User: This site poses a mixed problem: a greasy helical face that wants water-excluding cover lies beside a loop whose exposed backbone wants hydrogen-bond partners. A binder has to satisfy both. The target is the N-acetylmuramoyl-L-alanine amidase C-terminal domain-containing protein from the Bacillus cereus group, and the binder is a nanobody.
Target sequence: VGGSQPTPPPNQKRNIVEVGGIGKENLAELVSALHSVKMTGNLNLKSDGYIYPVTEPTSDFQLKAFTEYLDRKGWVYTVK
Starting nanobody: QVQLVESGGGLVQAGGSLRLSCAASGRTSSLNSMGWFRQAPGKERESVAAILLIGGVTHYADSVKGRFTISRDNSKNTVYLQMNSLKPEDTAVYYCAASRRLAFDIEEYYDYWGQGTQVTVSS

In silico complex, binder last:
Amino acid sequence: VGGSQPTPPPNQKRNIVEVGGIGKENLAELVSALHSVKMTGNLNLKSDGYIYPVTEPTSDFQLKAFTEYLDRKGWVYTVK
Amino acid sequence: QVQLVESGGGLVQAGGSLRLSCAASGRTSSLNSMGWFRQAPGKERESVAAILLIGGVTHYADSVKGRFTISRDNSKNTVYLQMNSLKPEDTAVYYCAASRRLAFDIEEYYDYWGQGTQVTVSS
Repeated sequence: VGGSQPTPPPNQKRNIVEVGGIGKENLAELVSALHSVKMTGNLNLKSDGYIYPVTEPTSDFQLKAFTEYLDRKGWVYTVK
Repeated sequence: QVQLVESGGGLVQAGGSLRLSCAASGRTSSLNSMGWFRQAPGKERESVAAILLIGGVTHYADSVKGRFTISRDNSKNTVYLQMNSLKPEDTAVYYCAASRRLAFDIEEYYDYWGQGTQVTVSS
């Protein structure tokens, strides 16, 4: 367990959270959740008619808050 | 490499209506969001309304809910702001903005900005 660190990094570590296909009727709720933690990302509408968000947490808080939300909804996601 | 051109601003009496338009051109296929911001003299620029270009989810500032409506033309990358029941407090330069990301009211996420159009609401 830890010695001293010479300098914390100046940048936040980024992860990618890919959310499995969601129907258009769920988009407003997903976007509200992203907005509540000030997260962003891209929406990808695929030919199957579902939306596959690629979201970009920039802090451990955002990552934790958003993945806890996805867990509560039971939506499939991958953290990269 | 996206250009935004606003139109529809002008002078209107309190209680009146205006419809602003914003046409996006250039590399528009990468856009995810468009929205409207405004800046009154001596105040910071603030979000007014935003719309996602996929799914059409909208967001509004509390001060304009029920009076303003953002919409888009599905055949073009054009968004509109219908402003009803205008008040002198709505007087500002209105800016169209666009983002490659989900941006809503978060100004830092908007990549492209128009030059602005003046809206003046007289009493």
How does the starting design meet the site?

Model: Numbering runs sequentially along each chain, not by an antibody scheme. On the target, helical Leu27, Ala28, Val31, Leu34 and His35 adjoin the loop residues Lys38 to Leu43, with Leu45 and Ile51 nearby. In the nanobody's CDR2, Leu52 covers Val31, Ile54 covers Leu43, and Val57 sits against Leu27 and Ala28. In CDR3, Leu102 touches Gly41 and Leu43 while its backbone hydrogen-bonds to Thr40 and Gly41. Phe104 covers Val31 and His35, and Asp105 hydrogen-bonds to His35. The structures are model-generated, and the binding effects are predictions from scoring those interfaces, not measurements.

User: Start with a pair: Asn32 to Val in CDR1 and Leu102 to Trp in CDR3. What happens?

Model: The pair brings a predicted loss, so the starting design remains the template. Asn32's side chain hydrogen-bonds to the backbone of target Leu43, and Leu102 lies against Gly41 and Leu43. Neither replacement settles into a reliable position. Valine cannot make Asn32's hydrogen bond, which may contribute, but the trial cannot divide the blame between the two.

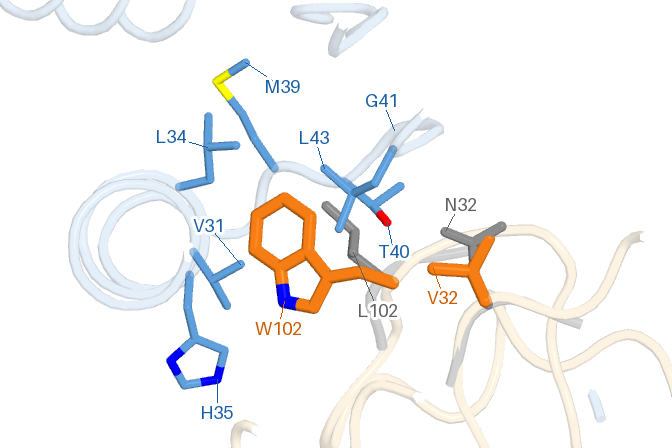
Asn32 to Val and Leu102 to Trp, with the old side chains gray, the new ones orange and target residues including Val31, Thr40 and Leu43 blue. Each close-up shows one of several predicted models, with close polar atoms joined by dashes; the discussion ignores those that don't recur across predictions.

User: Next, Leu52 to Phe in CDR2 together with Arg101 to Gly in CDR3?

Model: The modelled interface deteriorates, and the template is unchanged. Leu52 covers target Val31 and Arg101 lies along Thr40; after the mutations, neither position is placed with confidence. Glycine has no side chain to replace arginine's contact, a plausible part of the loss, though the effect of Phe52 cannot be separated from it.

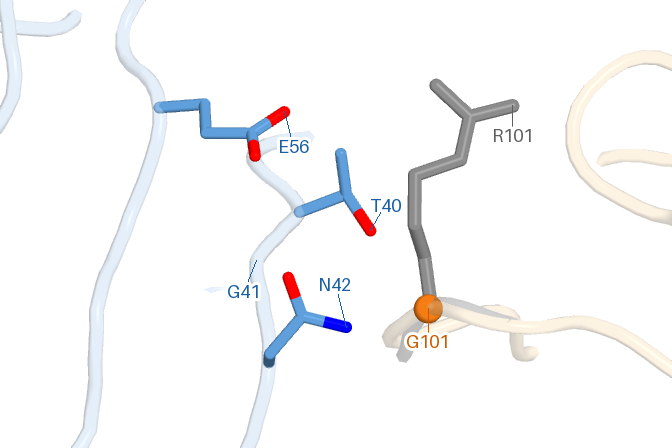
Arg101 to Gly, with the variant laid onto the earlier design's pose, near target Thr40, Gly41 and Asn42.

User: What about Leu102 to Phe alone?

Model: The modelled interface improves, and Phe102 enters the template. Leu102 reaches only Gly41 and Leu43 with its side chain. Phe102 spans Val31, Leu34, His35 and Leu43, while the backbone hydrogen bonds to Thr40 and Gly41 persist. Nearby, the nanobody's Leu52 also gains contact with Leu27 and Leu43. The larger nonpolar ring probably covers more of the greasy surface.

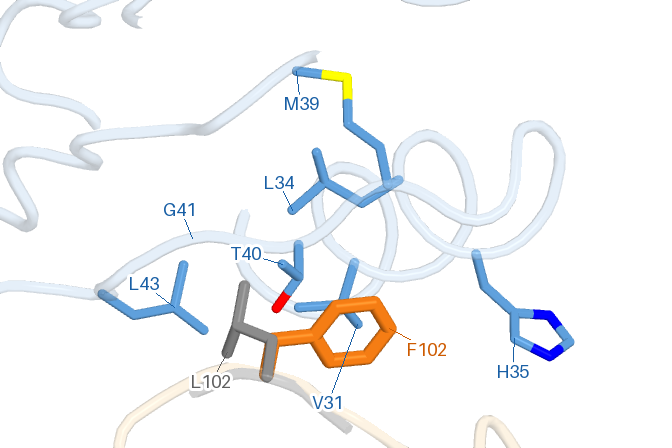
Leu102 to Phe beside target Val31, Leu34, His35 and Leu43.

User: With Phe102 in place, how does Ile54 to Arg in CDR2 fare?

Model: It gives a predicted loss, and Ile54 stays. Isoleucine sits on target Leu43; Arg54 only grazes Leu27 and Leu45. Neighbouring Leu52 also loses its contacts with Leu27, Val31 and Leu43. A likely reason is that a charged side chain is a poor match for a cluster of leucines.

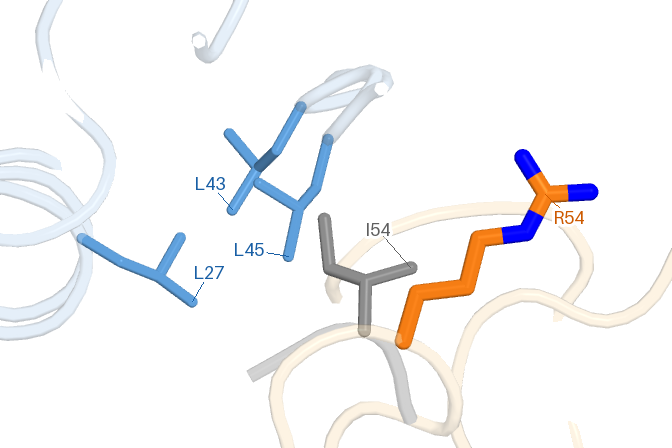
Ile54 to Arg near target Leu27, Leu43 and Leu45.

User: One position along in CDR2, what does Gly55 to Gln do?

Model: A large predicted loss follows, so the template keeps Gly55. Glycine makes only slight contact with target Leu27, and Gln55 has no dependable placement in the model. The larger, polar side chain may be hard to accommodate beside this nonpolar surface, but the contacts alone do not establish why the drop is so large.

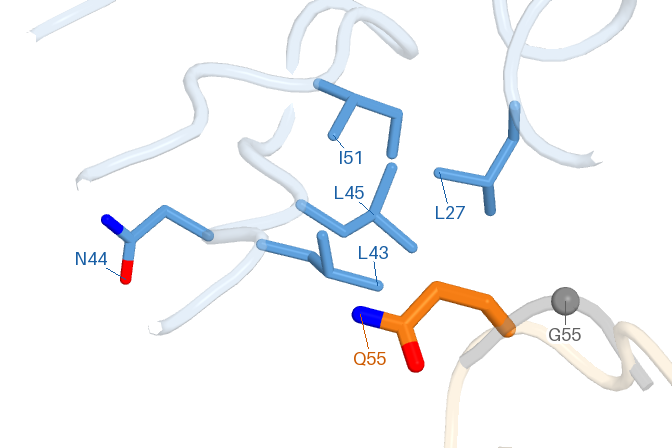
Gly55 to Gln near target Leu27, Leu43 and Leu45.

User: Now Ile106 to Glu in CDR3, which puts a negative charge near target Lys38?

Model: The prediction is essentially level, and the mutation is not carried forward. Ile106 rests on Lys38, whereas Glu106 hydrogen-bonds to His35 instead. Elsewhere, Ile54 gains Ile51, Arg100 gains a backbone hydrogen bond to Asn42, and Phe102 trades His35 for Thr40. Leu52, however, loses Leu27 and Leu43. These gains and losses may offset one another.

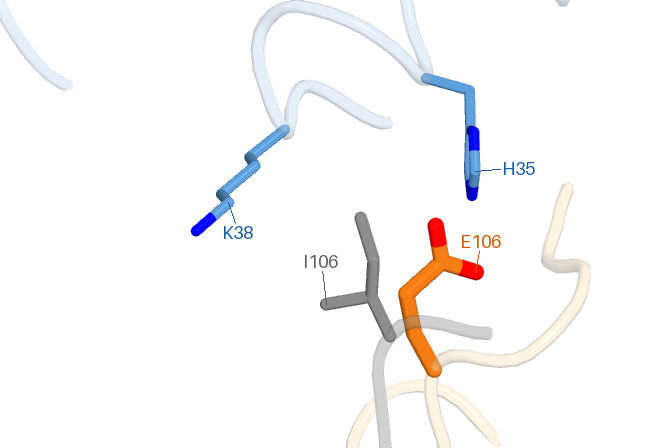
Ile106 to Glu near target His35 and Lys38.

User: Tyr109 to Phe removes a hydroxyl from CDR3. Does that matter?

Model: Yes: there is a predicted gain, and Phe109 joins Phe102 in the template. Tyr109's side chain hydrogen-bonds to the backbone of target Lys38 and lies on Thr40. Phe109 gives up that hydrogen bond but contacts Lys38, Met39 and Thr40. The broader contact of a wholly nonpolar ring plausibly outweighs the lost polar interaction.

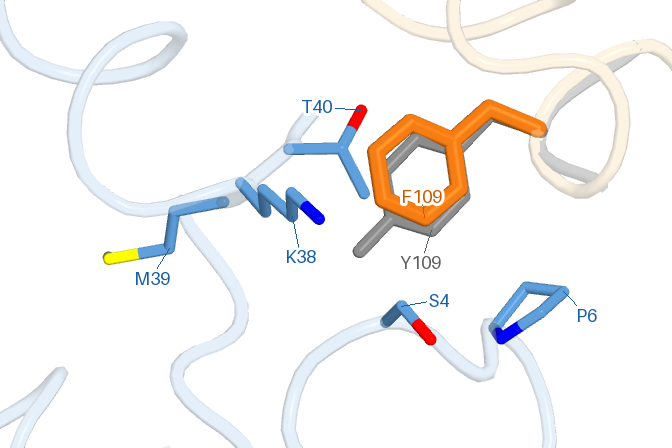
Tyr109 to Phe, with the old binder laid onto the new pose, beside target Lys38, Met39 and Thr40.

User: Back in CDR2, is Ile54 to Thr tolerated?

Model: The modelled interface deteriorates, so Ile54 is retained. Thr54 leaves target Leu43 and sits on Leu45, while the nanobody's Ile106 picks up His35. That extra contact evidently does not rescue the prediction. Threonine is smaller and more polar than isoleucine, which probably makes it weaker cover for the leucines here.

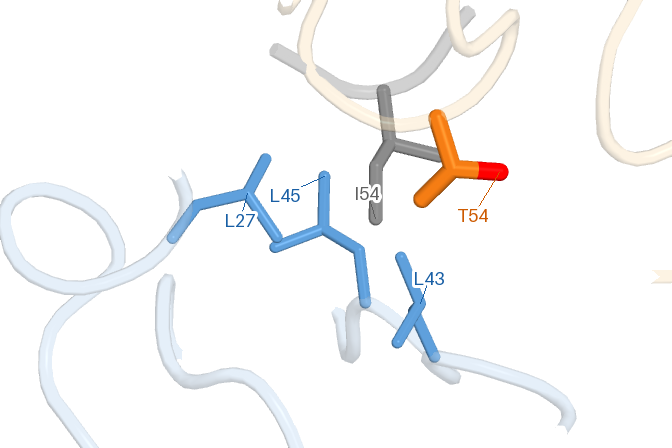
Ile54 to Thr near target Leu27, Leu43 and Leu45.

User: And Phe109 to Val, which keeps the position nonpolar but takes away the ring?

Model: This is a large predicted loss, and the template holds on to Phe109. The phenylalanine covers Lys38, Met39 and Thr40 on the target; Val109 only brushes Thr40. Being nonpolar is apparently not enough here, and valine is probably too small to span the same surface.

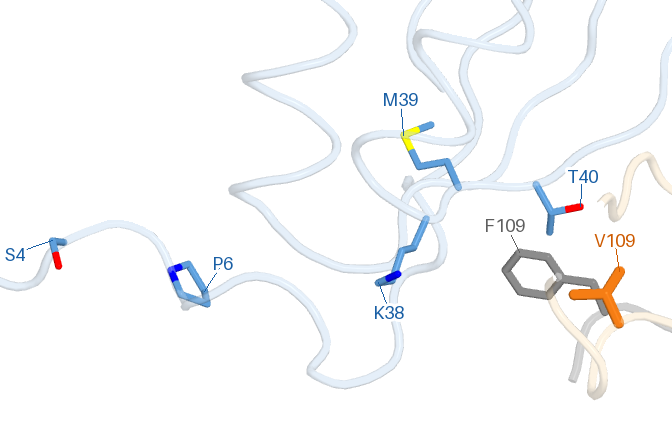
Phe109 to Val near target Lys38, Met39 and Thr40.

User: Arg100 to Ile removes a positive charge from CDR3. What is its effect?

Model: The predicted binding barely moves, so Arg100 stays in the template. Arginine has only a marginal contact with target Asn42. Ile100 forms a hydrogen bond to Asn42, but through its own backbone rather than its side chain. The near-neutral result suggests that the arginine's charge contributes little here.

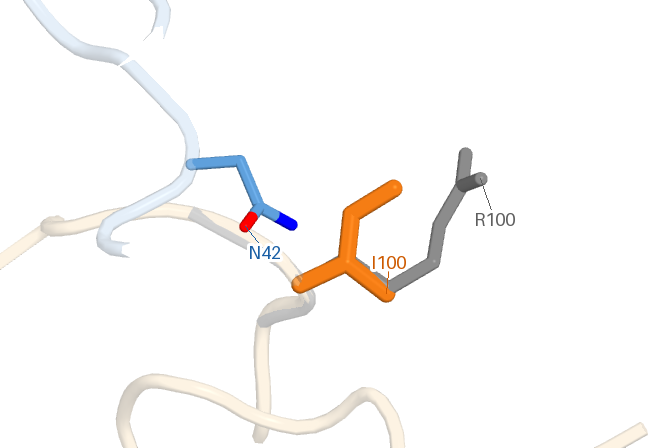
Arg100 to Ile near target Asn42.

User: Can a branched aliphatic replace the ring at the other phenylalanine, with Phe102 to Ile?

Model: The prediction comes out about even, and Phe102 is kept. Ile102 retains Val31 and Leu43, adds Gly41, and preserves both backbone hydrogen bonds, but loses Leu34 and His35. Asn32 gains contact with Asn42, while Leu52 drops Leu27 and Leu43. Isoleucine's nonpolar bulk probably preserves enough cover to compensate for its narrower reach.

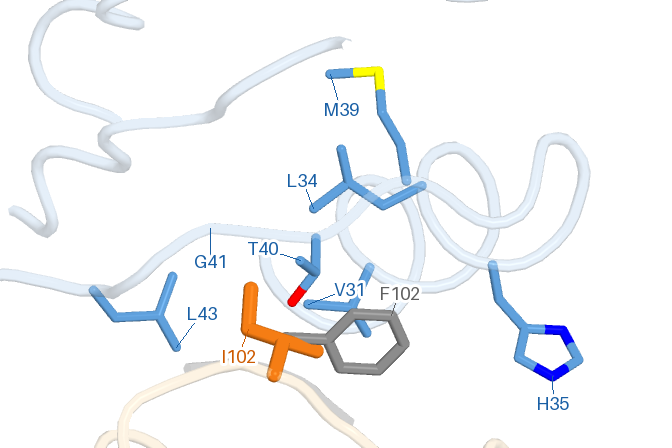
Phe102 to Ile beside target Val31, Leu34, His35 and Leu43.

User: What does Leu52 to Pro do in CDR2?

Model: It produces a large predicted loss, leaving the template with Leu52. That leucine touches target Leu27, Val31 and Leu43 together, whereas Pro52 has no trustworthy position. Proline is rigid and lacks leucine's longer, flexible side chain, so it may be unable to supply the same cover.

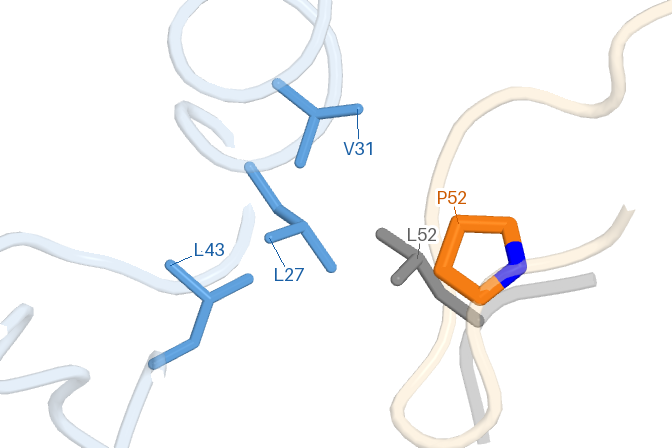
Leu52 to Pro near target Leu27, Val31 and Leu43.

User: Phe102 to Tyr keeps the ring and adds only a hydroxyl. How does it compare?

Model: The modelled interface deteriorates sharply, and Phe102 remains. Phenylalanine contacts Val31, Leu34, His35 and Leu43, with backbone hydrogen bonds to Thr40 and Gly41; the model gives no reliable placement for Tyr102. The added polar group may fit poorly against this largely nonpolar surface.

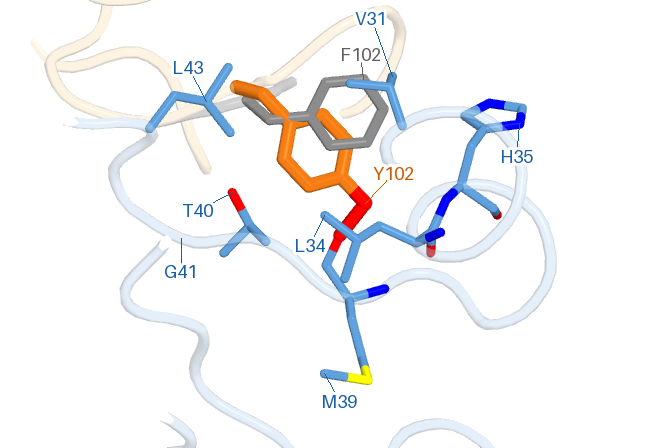
Phe102 to Tyr beside target Val31, Leu34, His35 and Leu43.

User: Ile106 again, this time to Pro?

Model: There is next to no predicted change, and the template keeps Ile106. The isoleucine's contact with target Lys38 disappears, and Pro106 has no lasting contact of its own. Meanwhile Val57 gains Val31 and His59 gains His35. Those new contacts may compensate, consistent with position 106 being permissive.

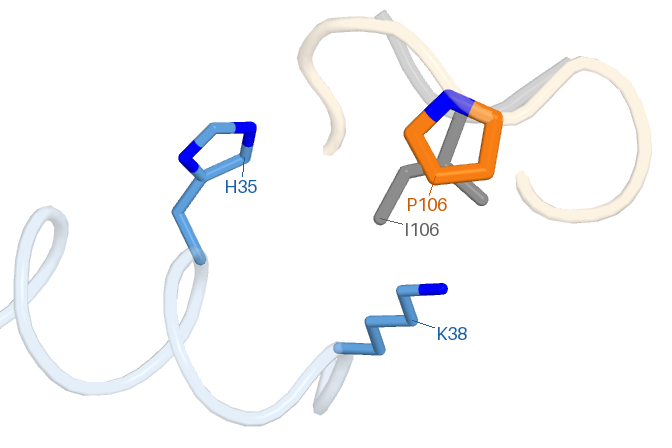
Ile106 to Pro near target His35 and Lys38.

User: Asn32 to Ile, then, now tested without a partner?

Model: Predicted binding is roughly unchanged, so Asn32 stays. Its side-chain hydrogen bond to the backbone of target Leu43 is lost, but Ile32 lies against Asn42 and Leu43. Nonpolar contact probably makes up for the missing hydrogen bond, so that bond does not look indispensable.

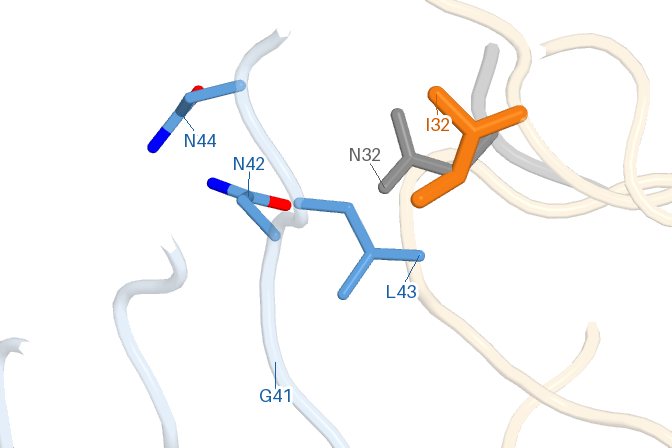
Asn32 to Ile near target Asn42, Leu43 and Asn44.

User: What if both CDR3 rings go at once, Phe102 to Met and Phe109 to Ile?

Model: The pair suffers a large predicted loss, and both phenylalanines remain in the template. Phe102 covers Val31, Leu34, His35 and Leu43; Phe109 covers Lys38, Met39 and Thr40. Neither replacement is confidently placed. Losing two aromatic rings may strip away too much cover, but the trial cannot say which change costs more.

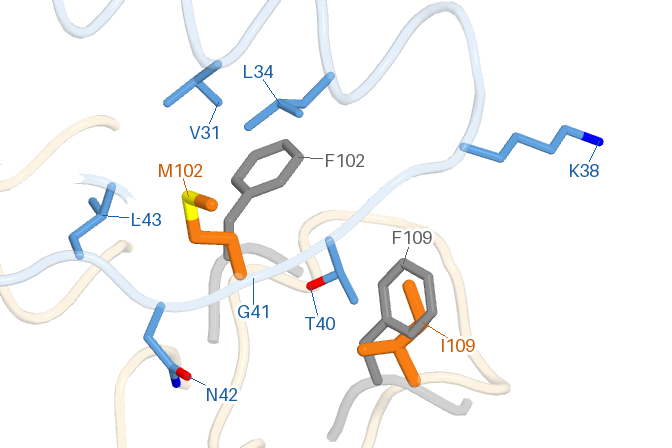
Phe102 to Met and Phe109 to Ile near target Val31, Leu34, Lys38, Thr40 and Leu43.

User: Consider Ser33 to Thr in CDR1 combined with Ile106 to Glu in CDR3.

Model: The pair brings a predicted gain, and both mutations enter the template. Yet neither Ser33 nor Thr33 has a steady target contact, and Glu106 merely skims His35 after Ile106's contact with Lys38 is lost. The contacts do not explain the improvement. Glu106 alone was level in an earlier template, before Phe109, so the credit cannot be assigned to either mutation.

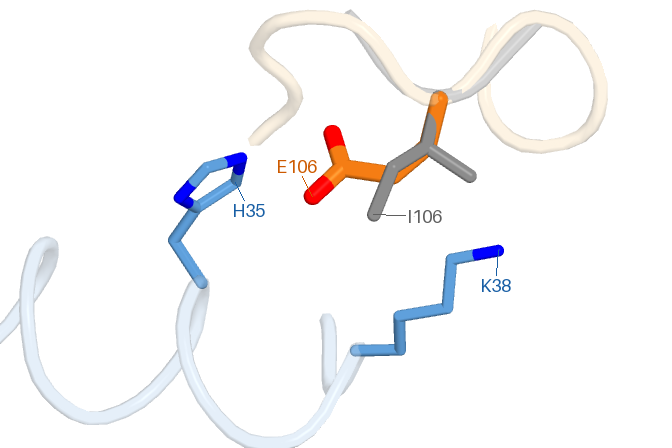
Ile106 to Glu near target His35 and Lys38.

User: Which design is best overall, and what does this target want from a binder?

Model: The best is this latest template, carrying Ser33 to Thr, Leu102 to Phe, Ile106 to Glu and Tyr109 to Phe. Its predicted gain over the starting design is large, though confidence in the modelled interface is only moderate.
Final nanobody: QVQLVESGGGLVQAGGSLRLSCAASGRTSSLNTMGWFRQAPGKERESVAAILLIGGVTHYADSVKGRFTISRDNSKNTVYLQMNSLKPEDTAVYYCAASRRFAFDEEEFYDYWGQGTQVTVSS

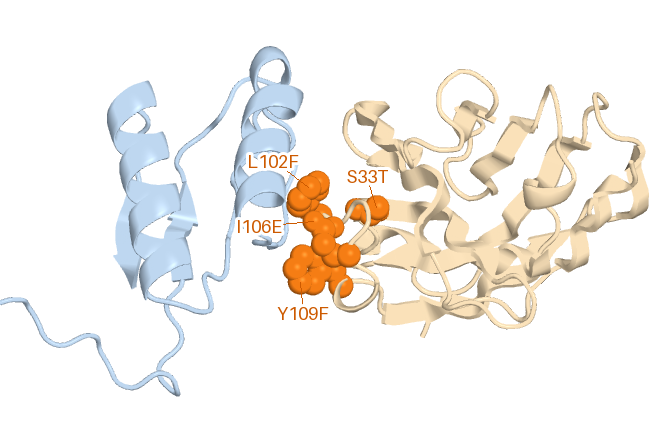
The whole final complex, with the target pale blue, the nanobody pale orange and the side chains changed from the start as orange spheres.

Model: The predictions favor nonpolar cover first. At 102, phenylalanine improves on leucine and isoleucine roughly matches it, but tyrosine is strongly disfavored. At 109, phenylalanine beats tyrosine and valine is far too little. In CDR2, keep Leu52 and Ile54 against the leucines and Val31: proline at 52, and arginine or threonine at 54, all lose. Leave Gly55 small, since glutamine there is costly.

Other positions allow more freedom. Asn32 can hydrogen-bond to Leu43's backbone, but isoleucine does about as well. Position 100 accepts arginine or isoleucine, and 106 tolerates isoleucine, glutamate or proline. Phe104 and Asp105, which meet Val31 and His35, are never varied, so their importance is untested. Doubt also remains wherever mutations came in pairs: the losses with Trp102, Phe52, Gly101 and Met102, and the gain with Thr33 and Glu106, cannot be pinned on one residue.